# Reading mutations in a minibinder against HipA

The starting design is a 73-residue minibinder that rests two helices against the bacterial serine/threonine-protein kinase HipA, on a surface made mostly of loops.

Target sequence: MRAMEIYYKGMLAGTLKEIHRTQYVFRYDDIYFNDSNKPAISLTLPKNQQEYSSPYLFPVFFNMLSEGVNRTLQCTHLRIDEDDHFGLLAATAQYDTIGALTVKPMVDG

Starting design: QPDPFTEDQRAEAVRLRRNIRQLQREAARYARRGRPYPPAKRRYLQYFIRMVRRELERAREQEELIEALARAQ

The two are predicted to dock like this:
């Protein structure tokens, strides 16, 4: 299992977990979720529900990845499988300005 | 009054549509080379399209309601 914290404009918004390669869970942080002044982090993850589960990486996170030749170069330099979208996100998205989202990989004990 | 889409959400909608086109172009490259598009990638593309379509339609309906209420005043 791999996990990362998701930040919206520097505020902790939730946690993205890869339970295994075909099970992803996003859960809004309790404080962020219950604050009516804080927006959903994505059109695809509304705040009418605190937790989401999918056999696929949610589109909003795929959206944070580099595209085309840049993604290929990143995968080559980082030695990450191009199909390992979660791993690439963890390695590259600490400073992603698209959609105001950034990530912080969680160190598993 | 906030529009139903923030600036960030409008930018996200544009990028989501662009990413669908990127995945569709990948599928076209497989076809040009005579290679089958992998079933796992096809399932992800179908999931991606379904999720994006559903949420953009819901957001559009909300925007129309807000515009109608504003117009009625």
């Amino acid at each position: 299992m791999r996990a990362m914290e998701i930040y919206y404009k520097g505020m902790l918004a939730g946690t993205l977990k890869e339970i295994h390669r075909t099970q992803y869970v996003f859960r809004y942080d309790d404080i962020y979720f219950n604050d009516s002044n804080k927006p959903a982090i994505s059109l695809t993850l509304p705040k009418n529900q605190q937790e989401y589960s999918s056999p696929y990486l949610f589109p909003v996170f795929f959206n944070m990845l580099s595209e085309g030749v840049n993604r290929t170069l990143q995968c080559t330099h980082l030695r990450i499988d191009e199909d390992d979208h979660f791993g690439l996100l963890a390695a590259t998205a600490q400073y992603d300005t698209i959609g105001a989202l950034t990530v912080k990989p969680m160190v598993d004990g | 009054q906030p529009d139903p889409f923030t600036e960030d959400q409008r930018a996200e909608a544009v990028r989501l549509r662009r990413n669908i086109r990127q995945l569709q172009r990948e599928a076209a490259r497989y076809a040009r080379r005579g290679r089958p598009y992998p079933p796992a990638k096809r399932r992800y593309l179908q999931y991606f399209i379904r999720m994006v379509r559903r949420e953009l339609e819901r957001a559009r309906e909300q925007e129309e309601l807000i515009e109608a209420l504003a117009r009625a005043q």

Binder helix 1 runs from HipA Tyr8 and Lys9, past Ser42 and Leu43, to Asn63 and Glu67. Helix 2 sets aromatic side chains against HipA Tyr56, Pro59 and Phe62. All structures and outcomes here come from computational prediction of the interface, not from measurement.

Each step is compared with the parent sequence, the best design up to that point. Target residues are marked HipA, and all others belong to the binder.

## Step 1

Q: What does p.Asp8Phe + p.Phe48Val do?

A: The pair is expected to reduce affinity and is dropped. In the parent, Asp8 hydrogen-bonds to HipA Tyr8 and pairs with HipA Lys9, while Phe48 lies against HipA Pro59 and Phe62. The variant cannot be placed reliably, perhaps because it loses the charge, the ring or both.

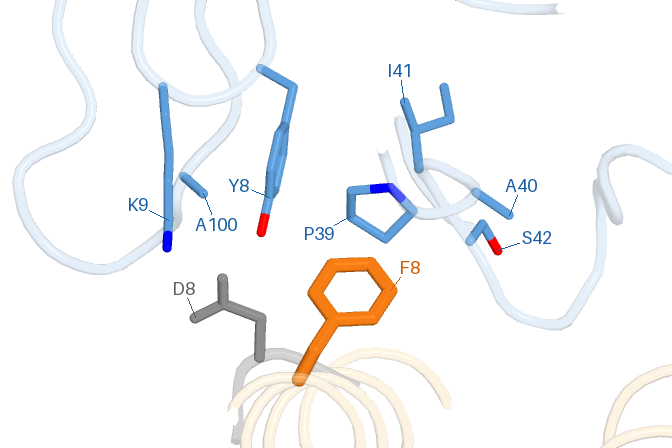
The mutation p.Asp8Phe near HipA Tyr8 and Lys9, with the old side chain gray, the new one orange and target residues blue. Each close-up shows one of several predicted models, with close polar atoms joined by dashes; the description keeps to bonds found in a majority of the models.

## Step 2

Q: How does p.Glu12Met + p.Arg15Phe fare on helix 1?

A: It is a far poorer predicted binder, so the parent stays. Glu12 hydrogen-bonds to HipA Ser42 and the HipA Leu43 backbone, and Arg15 contacts HipA Asn63 and Ile98. No dependable binding mode emerges, possibly because methionine cannot replace the carboxylate's hydrogen bonds.

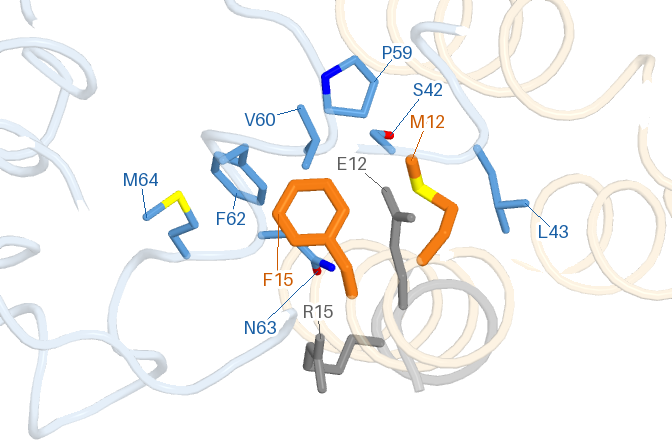
The mutations p.Glu12Met + p.Arg15Phe, overlaid on the parent's pose, near HipA Ser42, Leu43 and Asn63.

## Step 3

Q: What follows from p.Gln22Arg on helix 1?

A: Predicted affinity is essentially unchanged, and Gln22 stays. Either side chain rests against HipA Glu67. Arginine also comes close to HipA Arg71, whose like charge may offset any attraction to the glutamate.

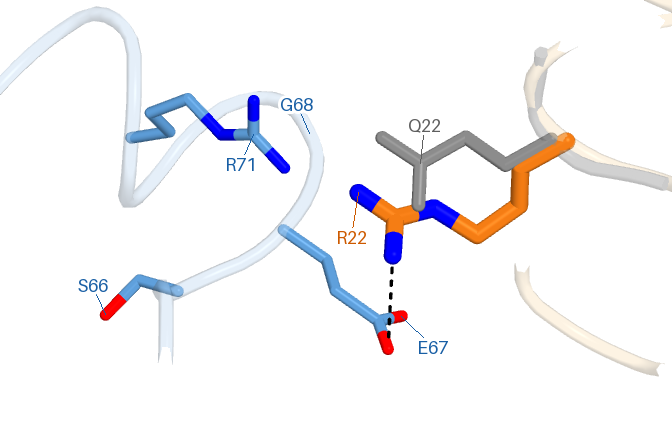
The mutation p.Gln22Arg beside HipA Glu67 and Arg71.

## Step 4

Q: What about p.Asn19Ser, a turn earlier?

A: It is expected to enhance affinity and enters the parent sequence. Serine preserves the contact with HipA Phe62 and the hydrogen bond to HipA Asn63, which now also bonds to the backbone of binder Arg15. The shorter side chain may let the helix settle closer.

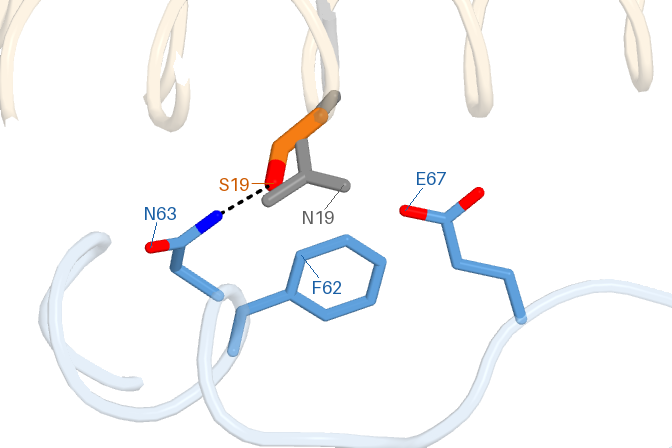
The mutation p.Asn19Ser beside HipA Phe62 and Asn63.

## Step 5

Q: How does p.Arg15Asn + p.Leu23Trp + p.Tyr47Phe + p.Met51Gln compare?

A: This set is expected to hurt badly and is discarded. In the parent, Arg15 meets HipA Asn63, Leu23 meets HipA Phe62, and Tyr47 and Met51 cover HipA Pro59. Phenylalanine lacks the hydroxyl that links Tyr47 to HipA Ser54, but the variant's placement is uncertain and no single cause stands out.

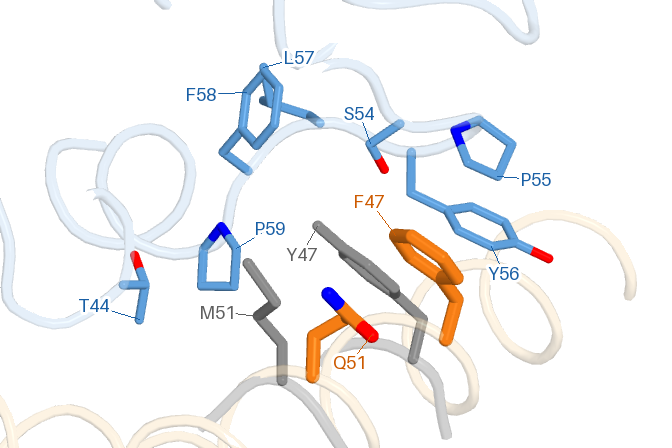
The mutations p.Tyr47Phe + p.Met51Gln, overlaid on the parent's pose, near HipA Ser54, Tyr56 and Pro59.

## Step 6

Q: What results from p.Gln9Trp + p.Tyr44Leu + p.Tyr47Asn + p.Arg58Tyr?

A: A far poorer predicted binder results, and the parent stands. Before mutation, Gln9 touches HipA Leu43, Arg58 has no steady partner, and Tyr44 and Tyr47 lie against HipA Tyr56. Removing those helix 2 rings may be why no convincing complex is modelled.

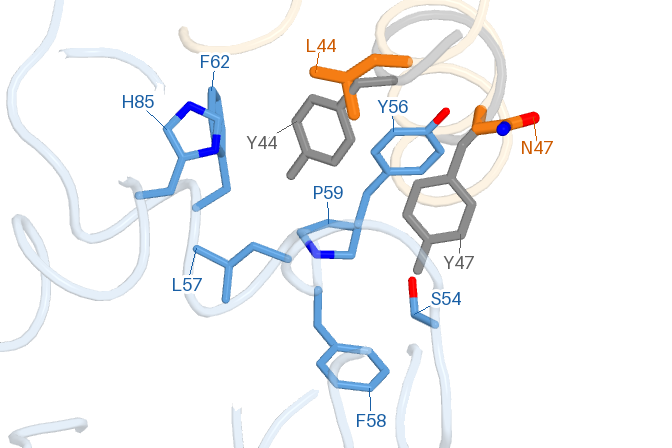
The mutations p.Tyr44Leu + p.Tyr47Asn near HipA Tyr56, Pro59 and Phe62.

## Step 7

Q: What does p.Glu55Gly do on helix 2?

A: It is expected to enhance affinity greatly and is carried forward. Glutamate sits against HipA Leu43 and Thr44, whereas glycine only grazes that leucine. Leu16 gains contact with HipA Leu43 as Gln9 loses it, and Phe5 leaves HipA Pro39. Although glycine usually destabilizes helices, clearing bulk and charge from beside a hydrophobic residue may matter more here.

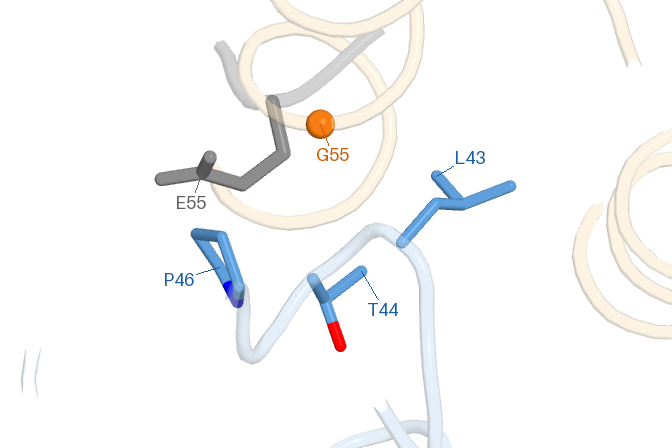
The mutation p.Glu55Gly beside HipA Leu43, Thr44 and Pro46.

## Step 8

Q: How does p.Arg18Met + p.Arg25His + p.Arg43Met + p.Val52Asn fare?

A: It is expected to reduce affinity sharply and is set aside. In the parent, Arg18 and, faintly, Arg25 reach HipA Glu67, Arg43 contacts HipA Tyr56, and Val52 brushes HipA Leu43, Thr44 and Pro59. The variant finds no reliable position, perhaps through lost positive charge or added polarity at position 52.

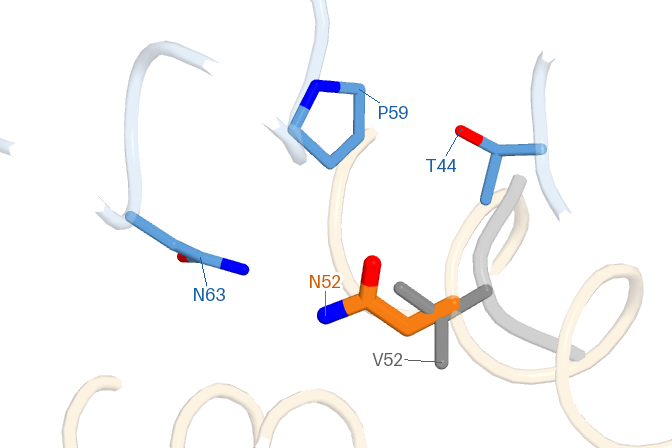
The mutation p.Val52Asn near HipA Thr44 and Pro59.

## Step 9

Q: What is the effect of p.Tyr44Trp on helix 2?

A: It is expected to hurt greatly, so Tyr44 remains. Tryptophan still contacts HipA Tyr56 and Phe62 but loses the hydrogen bond to the HipA Leu57 backbone. Gln9 regains HipA Leu43 while Leu16 and Leu56 leave it, and Arg15 leaves HipA Ile98. The site seems to suit tyrosine's size and hydroxyl.

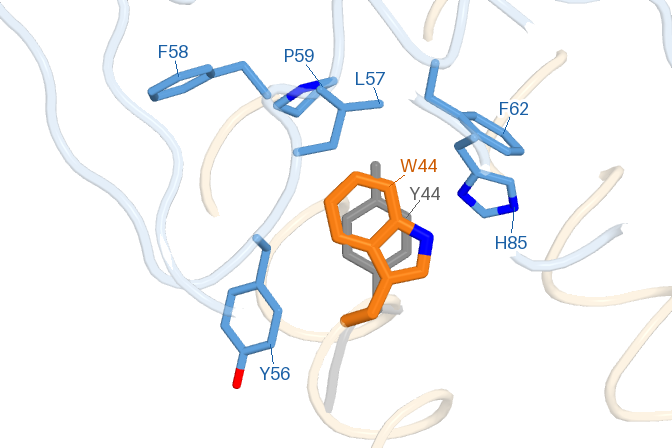
The mutation p.Tyr44Trp among HipA Tyr56, Leu57 and Phe62.

## Step 10

Q: And p.Phe48Tyr, one turn along?

A: This is a much poorer predicted binder, and Phe48 stays. Either ring contacts HipA Pro59 and Phe62. HipA Leu43 loses binder Leu16 and Leu56, while gaining Gln9 and a backbone hydrogen bond from Arg58. The added hydroxyl may fit badly on a nonpolar patch and shift the binder.

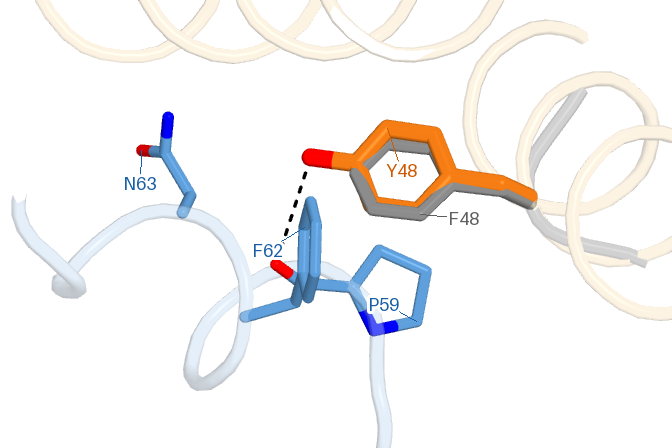
The mutation p.Phe48Tyr beside HipA Pro59, Phe62 and Asn63.

## Step 11

Q: What comes of p.Arg15Gln + p.Arg18His + p.Leu23His + p.Leu56Arg?

A: Together they are expected to reduce affinity steeply, and none is kept. The parent's arginines engage HipA Asn63, Ile98 and Glu67, and its leucines meet HipA Phe62 and Leu43. Putting polar groups against those hydrophobic partners may contribute to the lack of a well-defined complex.

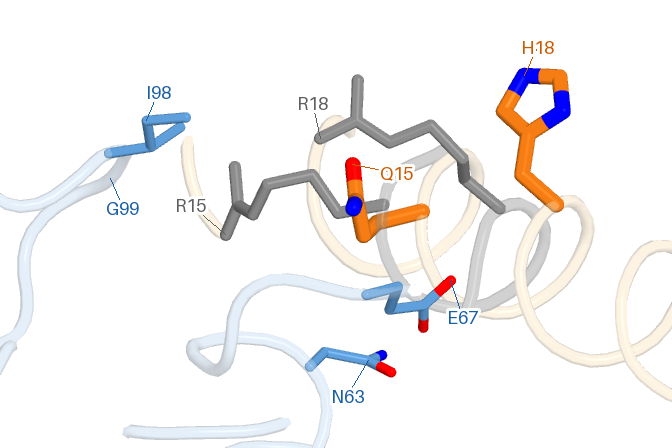
The mutations p.Arg15Gln + p.Arg18His near HipA Asn63, Glu67 and Ile98.

## Step 12

Q: How does p.Leu16Ser + p.Ser19Asn + p.Leu23Met + p.Arg58Tyr compare?

A: It is a better predicted binder and becomes the parent sequence. Ser16 trades leucine's packing for a hydrogen bond to HipA Asn63, the restored Asn19 keeps serine's partners, and Met23 only skims HipA Phe62. Tyr58 retains HipA Pro46 and adds HipA Asn48.

Elsewhere, Phe5, Thr6 and Asp8 gain packing, while Arg15 loses its backbone hydrogen bond and HipA Ile98, and Lys41 loses its salt bridge to HipA Asp83. No individual mutation can take the credit.

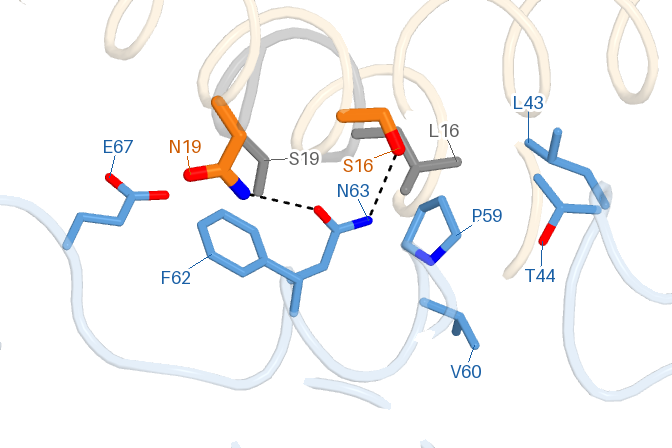
The mutations p.Leu16Ser + p.Ser19Asn near HipA Pro59, Phe62 and Asn63.

## Step 13

Q: What does p.Arg15Asn do alone?

A: It is expected neither to help nor to hurt, and Arg15 stays. Both side chains make only glancing contact with HipA Asn63, suggesting that this helix 1 position now contributes little. Lys41 regains its salt bridge to HipA Asp83 without evident benefit.

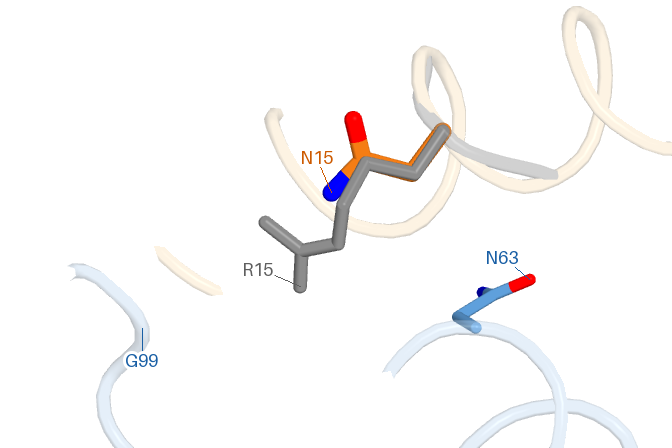
The mutation p.Arg15Asn near HipA Asn63 and Gly99.

## Step 14

Q: What about p.Asp3Gln + p.Phe5Met in the N-terminal loop?

A: The pair is expected to help and is adopted. Position 3 exchanges a hydrogen bond to the HipA Lys47 backbone for a light touch on HipA Ser36, and position 5 loosens its contact with HipA Leu43. Tyr47 gains packing against HipA Ser54, but the contacts do not clearly explain the improvement.

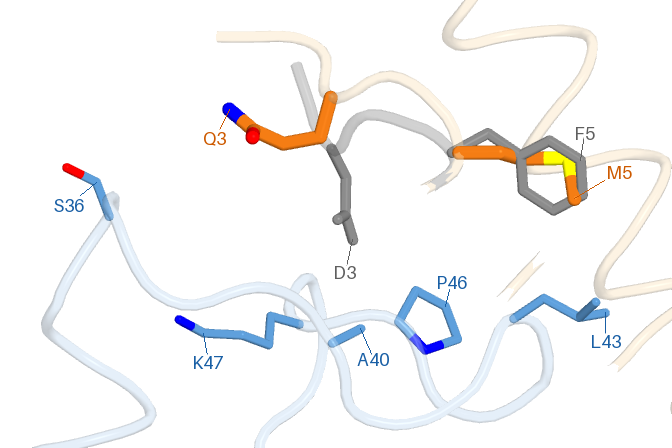
The mutations p.Asp3Gln + p.Phe5Met near HipA Ser36, Leu43 and Lys47.

## Step 15

Q: What follows from p.Thr6Trp + p.Ala13Gly + p.Ser16Thr + p.Tyr47Leu?

A: The variant is a far poorer predicted binder and is dropped. In the parent, Thr6 meets HipA Pro39, Ala13 grazes HipA Leu43, Ser16 bonds to HipA Asn63, and Tyr47 spans HipA Ser54, Tyr56 and Pro59. Losing that tyrosine is a plausible cause, though the modelled complex is too uncertain to tell.

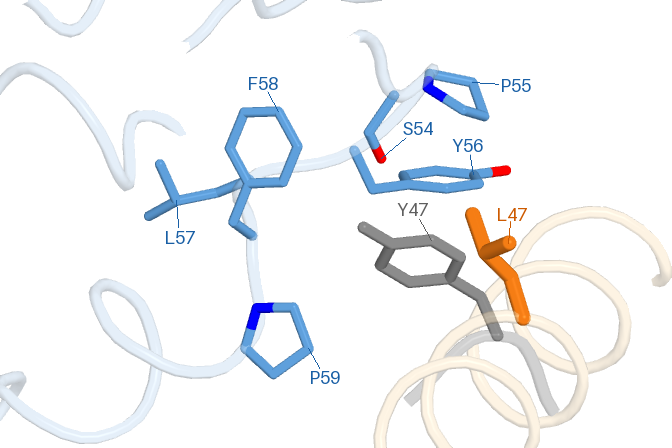
The mutation p.Tyr47Leu beside HipA Ser54, Tyr56 and Pro59.

## Step 16

Q: How does p.Asp8Leu + p.Glu12Lys + p.Arg18Lys + p.Val52Ala fare?

A: It is expected to hurt severely, leaving the parent unchanged. Asp8 and Arg18 form salt bridges with HipA Lys9 and Glu67, Glu12 bonds to HipA Ser42 and Leu43, and Val52 makes little contact. Removing one acid and reversing another's charge may explain why the variant has no trustworthy placement.

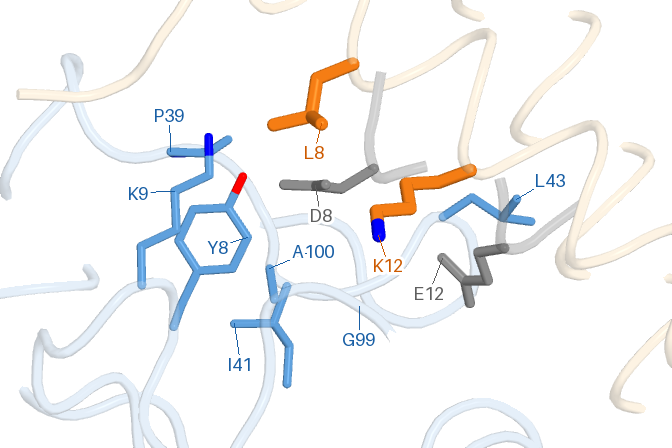
The mutations p.Glu12Lys + p.Asp8Leu, overlaid on the parent's pose, near HipA Tyr8, Lys9 and Leu43.

## What HipA wants from a binder

The best design comes from step 14. It has a confidently modelled interface and is a far better predicted binder than the start, differing by p.Asp3Gln + p.Phe5Met + p.Leu16Ser + p.Leu23Met + p.Glu55Gly + p.Arg58Tyr.

Final sequence: QPQPMTEDQRAEAVRSRRNIRQMQREAARYARRGRPYPPAKRRYLQYFIRMVRRGLEYAREQEELIEALARAQ

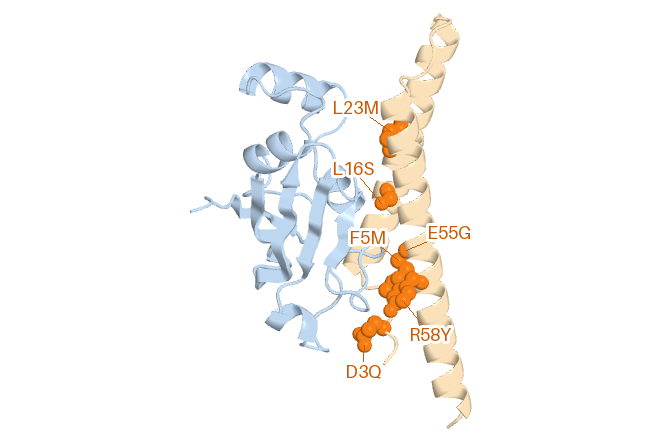
The whole final complex, with HipA pale blue, the binder pale orange and side chains that differ from the start as orange spheres.

On helix 2, single mutations show that the predictions favor Tyr44, bonding to the HipA Leu57 backbone, and Phe48, covering HipA Pro59 and Phe62. They also favor glycine over glutamate at position 55, beside HipA Leu43. Tyr47 appears important too, although it is only changed alongside other residues.

On helix 1, the predictions favor polar partners: acids at positions 8 and 12 for HipA Lys9 and Ser42, small hydrogen-bonding residues at 16 and 19 for HipA Asn63, and Arg18 for HipA Glu67. Most of that evidence comes from combined mutations. Positions 15 and 22 tolerate the single substitutions tried.

The predictions argue against removing those acids, giving up the helix 2 aromatic rings, or making even the conservative-looking swaps to tryptophan at 44 and tyrosine at 48.